Client: The target is a DUF433 domain-containing protein from Leptolyngbyaceae.

Target sequence: MQQFTRIVCDPAVMDGRPCIRGIKGTQIAVSTVLTLMAQGRKTTEIMAAYPQLEPADLTEILAYAAWHVDRIIETPVRPM

Starting binder: DEEEDDLLKKLRKSKKKIRKFFRMAAKFEEAELEGGEEDEEEDEDIRELMRVALRAVAASLDGDKRRARALLREFVEMLEEMEQ

Modelled complex:
């Protein structure tokens, strides 16, 4: 299983959605950062909007995205 | 149901390409952070494909499975067009 040290899934935070580790009340959802990247935002713009982010956080977010896609491919879809 | 099974088959067929694609995307972001701005016109098709993939993952992480599935279908169609 892949280890992600900068991303946490806490049921008490955003209903367990993956977030970048941060100070309470300043957590940023992984999906939020992915959405900004998908809109064509440059890495420097994303880090300017969220100054607590580090370059390594962005690298881990993309690795997490790759891991997540792999889980979709290997995991059965919900029962119909 | 058969549409979903078809999508999963296509994703499984392209599994290694998809994994390689995301590893390549991570390297592009790392290179950008090191102060280099690469020639964007060489990578425009790949950048567009990456944006669709990232939207699909974001939708999936938010629990919007129908949107995630639609975006993954778009991703596969774009990938197949590039291979032709």
């Amino acid at each position: 299983m892949q280890q992600f040290t900068r991303i946490v899934c806490d049921p008490a935070v955003m209903d367990g959605r993956p977030c970048i580790r941060g100070i309470k009340g300043t957590q940023i959802a992984v999906s939020t950062v992915l959405t900004l990247m998908a809109q064509g935002r440059k890495t420097t713009e994303i880090m300017a909007a969220y100054p607590q982010l580090e370059p390594a956080d962005l690298t881990e977010i993309l690795a997490y995205a790759a891991w997540h896609v792999d889980r979709i491919i290997e995991t059965p879809v919900r029962p119909m | 149901d058969e549409e979903e099974d078809d999508l999963l088959k296509k994703l499984r067929k392209s599994k290694k390409k998809i994994r390689k694609f995301f590893r390549m995307a991570a390297k592009f972001e790392e290179a950008e952070l090191e102060g280099g701005e690469e020639d964007e016109e060489e990578d425009e098709d790949i950048r567009e494909l990456m944006r669709v993939a990232l939207r699909a993952v974001a939708a999936s992480l938010d629990g919007d499975k129908r949107r995630a599935r639609a975006l993954l279908r778009e991703f596969v169609e774009m990938l197949e067009e590039m291979e032709q």

Consultant: All structures and binding effects here are model predictions, untested by experiment.

Client: What happens when the binder's glutamate 40 goes to arginine and leucine 72 to glutamine?

Consultant: Predicted binding is about the same, so the starting design remains our reference, the best so far. Loop position 40 makes no lasting contact either way. Leucine's packing against the target's Ile72 fades with polar glutamine, suggesting that contact is dispensable.

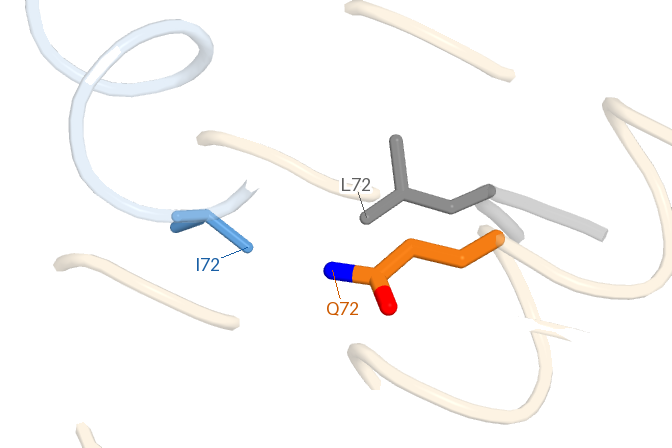
Leucine 72 to glutamine beside target Ile72, with the old side chain gray, the new orange and the target blue. Throughout, dashed lines are the polar contacts of just the one model drawn; some don't hold up in repeat predictions, and the text doesn't count them.

Client: And lysine 15 to glutamate, with arginine 69 to glutamine?

Consultant: This mutant is expected to bind comparably and is set aside. Reversing the charge at 15 removes a salt bridge to the target's Glu74 but preserves packing on Ile73. Neither residue at 69 engages the target.

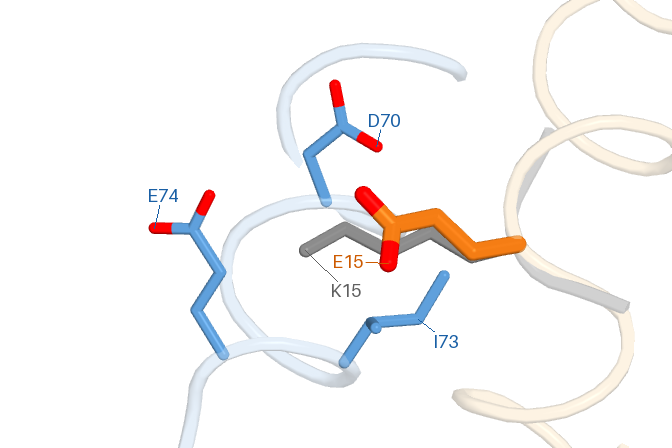
Lysine 15 to glutamate, near target Asp70, Ile73 and Glu74.

Client: Isoleucine 18 to valine and valine 57 to tyrosine?

Consultant: That is a far poorer predicted binder. Val57, on helix 2, sits against the target's Leu34, Ala65 and His68. Tyrosine trades His68 for Val69, and the binder's Arg12 loses its hold on target Ile73, although Val18 now packs there. The ring probably crowds a tight site, but neither mutation appears alone.

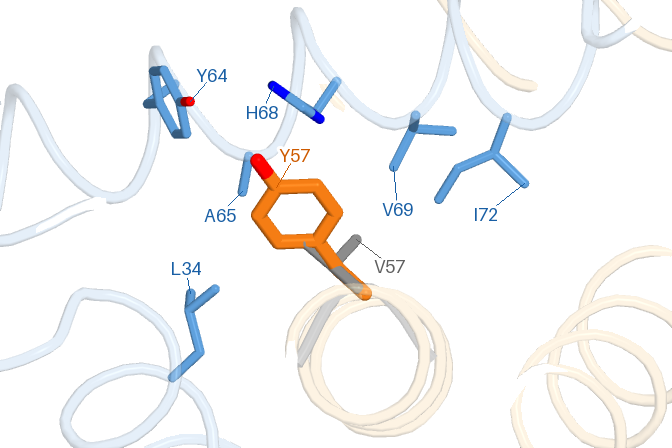
Valine 57 to tyrosine, among target Leu34, Ala65, His68 and Val69.

Client: What about arginine 19 to lysine and alanine 68 to methionine?

Consultant: The prediction hardly moves, and the reference stands. Lysine, also positive, preserves the salt bridge to the target's Asp70, while Met68 only grazes target Ile72.

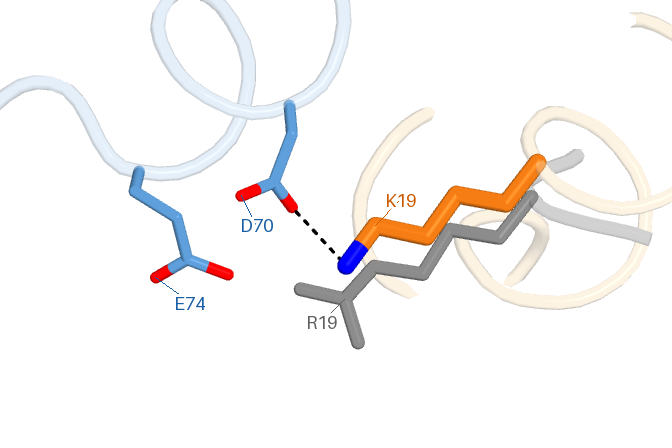
Arginine 19 to lysine, near target Asp70 and Glu74.

Client: Leucine 54 to isoleucine, plus lysine 65 to tyrosine?

Consultant: It is an equivalent predicted binder, so neither is kept. Isoleucine stays on the target's Ala38 and exchanges Met37 for Leu34, one hydrophobic neighbor for another. Position 65 makes no stable contact before or after.

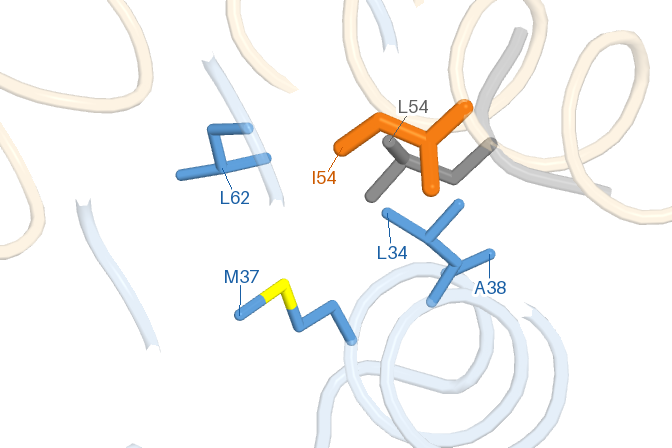
Leucine 54 to isoleucine, beside target Leu34, Met37 and Ala38.

Client: Serine 14 to alanine and alanine 25 to methionine?

Consultant: This mutant is expected to be a stronger binder and becomes the reference. Direct contacts don't explain it: position 14 stays off the target, and 25 still just brushes the target's Leu62. The binder's Glu29 does shift its hydrogen bond from target Thr43 to Thr59. Alanine favors helices more than serine, which might steady helix 1.

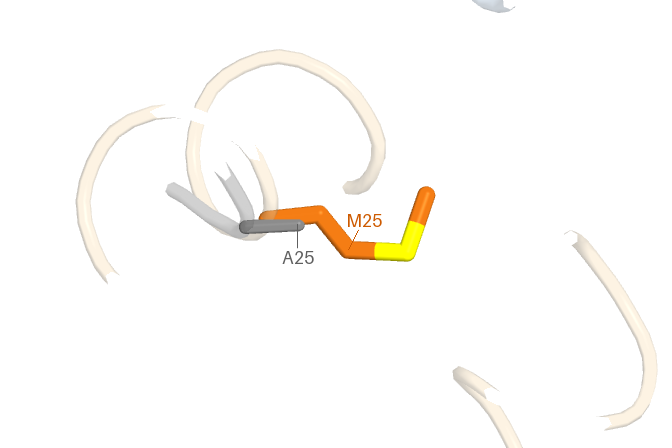
Alanine 25 to methionine, with no target residue close enough to draw.

Client: Alanine 26 to isoleucine, with arginine 51 to serine?

Consultant: We get a better predicted binder, and both carry forward. Isoleucine packs against the target's Leu62, which alanine scarcely reached in the reference. Ser51, on helix 2, retains contact with target Ala38 and adds a hydrogen bond to its backbone. Either closer fit could be responsible.

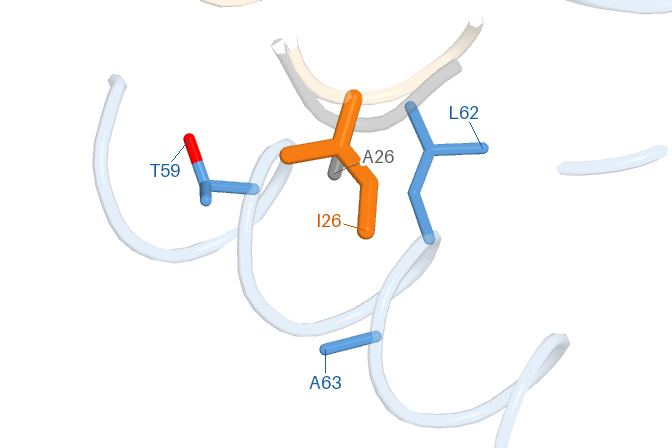
Alanine 26 to isoleucine, near target Thr59, Leu62 and Ala63.

Client: Arginine 12 to valine and methionine 25 to phenylalanine?

Consultant: The result is expected to be a weaker binder, so the reference holds. Valine cannot make arginine's hydrogen bonds to the target backbone at Ile73 and Thr75. Phe25 gains packing on target Met37 and Leu62, but the binder's Glu29 loses contact with target Leu58 and the Thr59 backbone. Either mutation may be at fault.

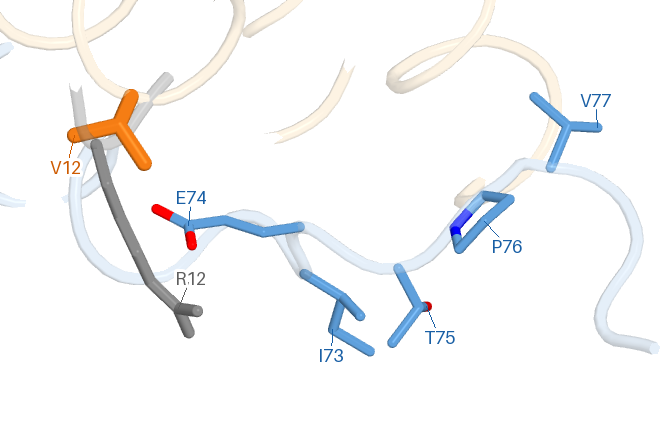
Arginine 12 to valine, alongside target Ile73 through Val77.

Client: Suppose arginine 12 goes to tyrosine, and glutamate 37 to alanine?

Consultant: Predicted binding is level, and neither is adopted. Tyrosine also gives up those backbone bonds, and Ala37 loses a loop salt bridge to the target's Lys42. Both interactions look expendable, which casts suspicion on Phe25 in the previous mutant.

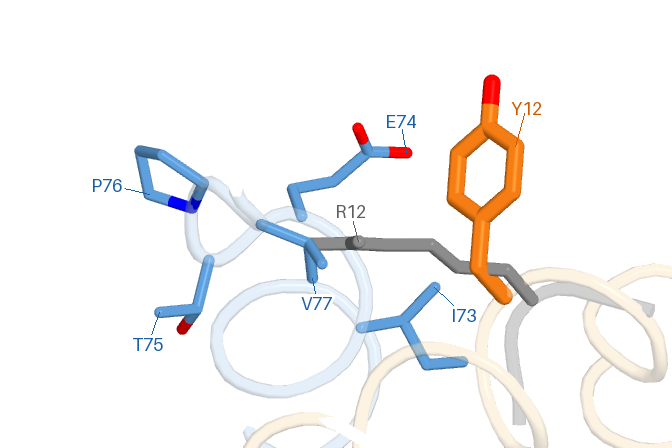
Arginine 12 to tyrosine, alongside target Ile73 through Val77.

Client: Glutamate 37 to tyrosine and valine 57 to arginine?

Consultant: This is a much poorer predicted binder. The model cannot place it reliably, so its contacts are unknown. Since alanine was tolerated at 37, the likelier cause is a long, charged arginine forced into valine's snug site by the target's Leu34 and Ala65.

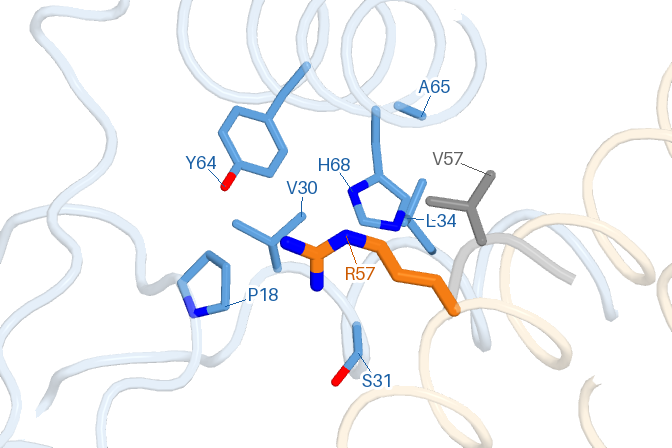
Valine 57 to arginine, overlaid on the reference's pose near target Leu34, Ala65 and His68.

Client: Arginine 12 to lysine, and glutamate 32 to tyrosine?

Consultant: It should bind about equally in the model, leaving the reference unchanged. Lysine maintains the backbone bonds to the target's Ile73 and Thr75. Tyr32 replaces glutamate's hydrogen bonds to target Thr43 with packing on Thr43 and Thr44, apparently a fair exchange.

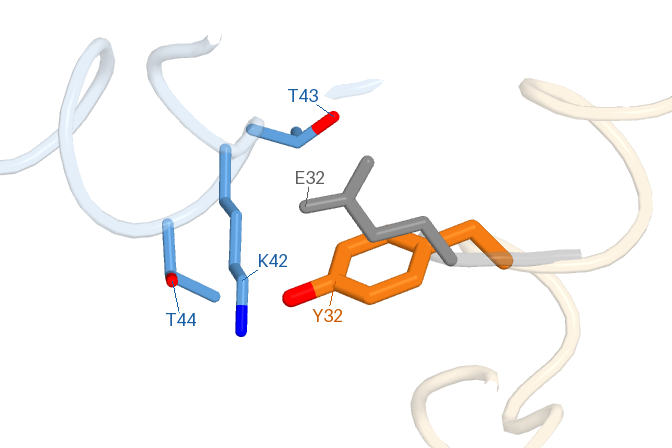
Glutamate 32 to tyrosine, beside target Lys42, Thr43 and Thr44.

Client: How about phenylalanine 22 to tyrosine and glutamate 29 to isoleucine?

Consultant: Expected binding is similar, and we keep neither. Either ring at 22 covers the target's Ala65, Ala66 and Val69. Ile29 cannot hydrogen-bond to target Thr59, but rests against Thr43 and Leu62, so nonpolar packing seems to suffice.

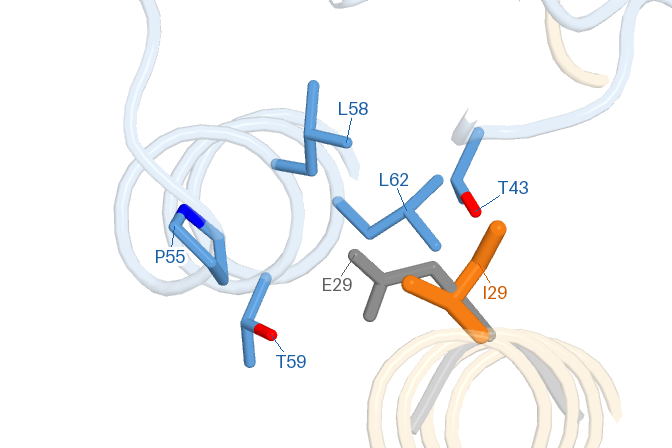
Glutamate 29 to isoleucine, near target Thr43, Thr59 and Leu62.

Client: Aspartate 1 to serine, with arginine 19 to lysine?

Consultant: This mutant is a better predicted binder and takes over as the reference. Position 1 stays clear of the target. Lys19 bridges to the target's Asp70 but no longer Glu74, while the binder's Leu8 and Leu11 settle against target Ile73. Lys19 brought no gain in its earlier pairing, so the cause is uncertain.

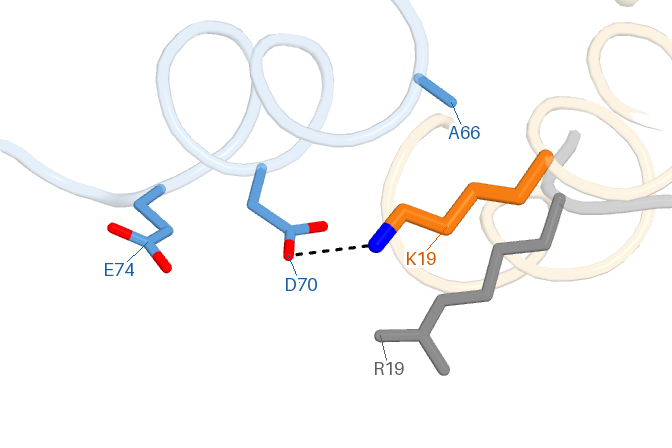
Arginine 19 to lysine, near target Ala66, Asp70 and Glu74.

Client: Isoleucine 26 to tryptophan and leucine 61 to glutamine?

Consultant: That is expected to be a far weaker binder, and it is dropped. Leu61, on helix 2, nestles among the target's Val30, Ser31, Tyr64 and His68; glutamine loses Val30 and Ser31 and meets Pro18. Bulky Trp26 leaves target Leu62 for Thr59. Burying a polar amide and wedging in a large ring could both hurt.

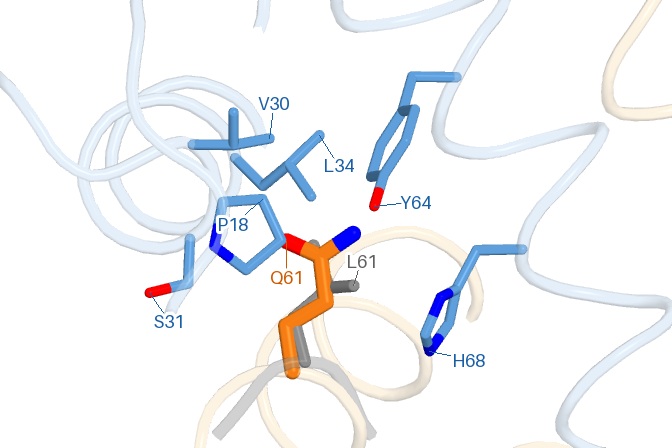
Leucine 61 to glutamine, among target Pro18, Val30, Ser31, Tyr64 and His68.

Client: Leucine 8 to isoleucine, plus glutamate 38 to arginine?

Consultant: There is no real change in predicted binding, so we pass. Ile8 only skims the target's Ile73, where leucine packed, suggesting this edge matters little. Loop position 38 has no lasting partner with either charge.

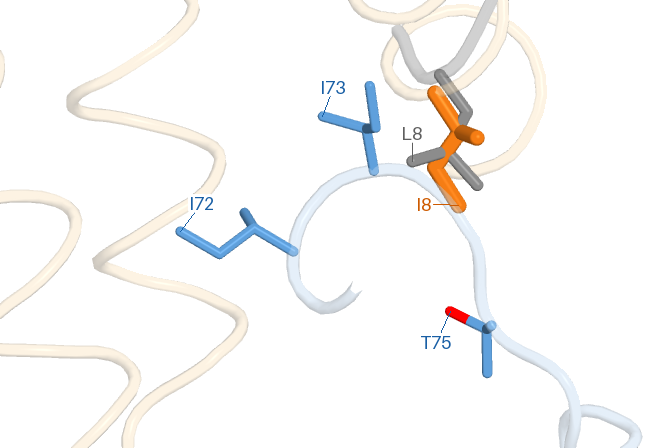
Leucine 8 to isoleucine, near target Ile72, Ile73 and Thr75.

Client: Isoleucine 26 to glutamine and lysine 65 to glutamate?

Consultant: It is a comparable predicted binder, and the reference stays. Gln26 loses the target's Ala63 but still lies against Leu62, so reach may matter more than hydrophobicity here. Glu65 forfeits lysine's hydrogen bond to the target's Arg71 backbone at no evident cost.

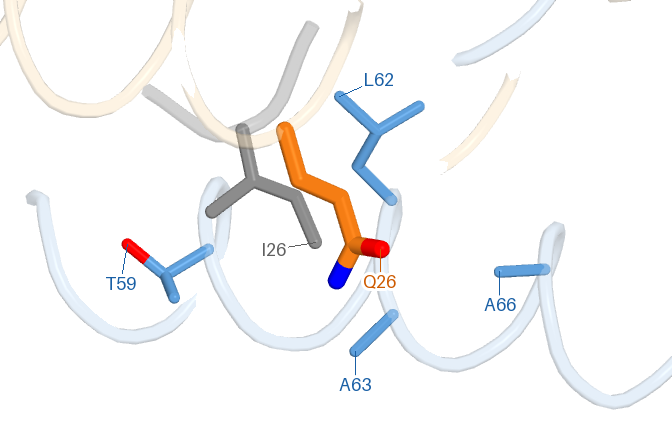
Isoleucine 26 to glutamine, beside target Leu62 and Ala63.

Client: Methionine 25 to phenylalanine, with leucine 61 to methionine?

Consultant: This one is a poorer predicted binder and is not kept. Phe25 presses on the target's Leu62, and flexible Met61 spreads to Pro18, Leu34 and Ala65 while losing Ser31. Meanwhile, the binder's Leu8, Leu11 and Arg12 lose contacts with target Ile73. The added packing may tilt helix 1. Both Phe25 mutants fare worse, though neither isolates it.

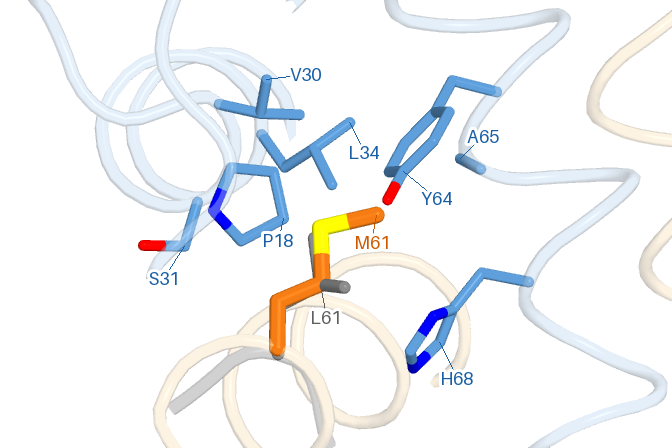
Leucine 61 to methionine, among target Pro18, Val30, Leu34, Tyr64 and His68.

Client: Which design is best overall?

Consultant: The current reference, a far better predicted binder than the start, with a confidently modelled interface. It carries Ser1, Ala14, Lys19, Met25, Ile26 and Ser51.

Final binder: SEEEDDLLKKLRKAKKKIKKFFRMMIKFEEAELEGGEEDEEEDEDIRELMSVALRAVAASLDGDKRRARALLREFVEMLEEMEQ

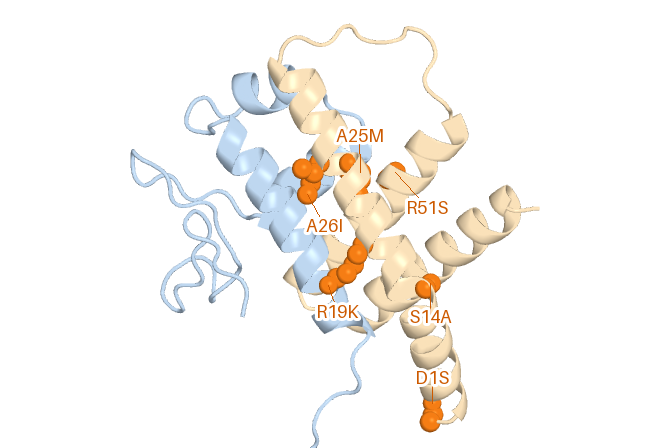
The final complex, target pale blue and binder pale orange, with mutated side chains as orange spheres.

Client: So what does this target want?

Consultant: The predictions favor a closely fitted hydrophobic core. On the binder's helix 2, that means small Val57 against target Leu34 and Ala65, Leu61 against Val30 and Tyr64, and leucine or isoleucine at 54 against Ala38. Helix 1 suits an aromatic at 22 over target Ala65, Ala66 and Val69, and a medium side chain at 26 reaching Leu62.

Around that core, the best design pairs Lys19 with target Asp70, Ser51 with the Ala38 backbone, and Asp62 with Arg17, though Asp62 is never varied. Binder positions 15, 29, 32 and 65 appear forgiving.

With the caveat that every mutation comes paired, the predictions argue against bulk or charge at 57, replacing Leu61, phenylalanine at 25 and tryptophan at 26.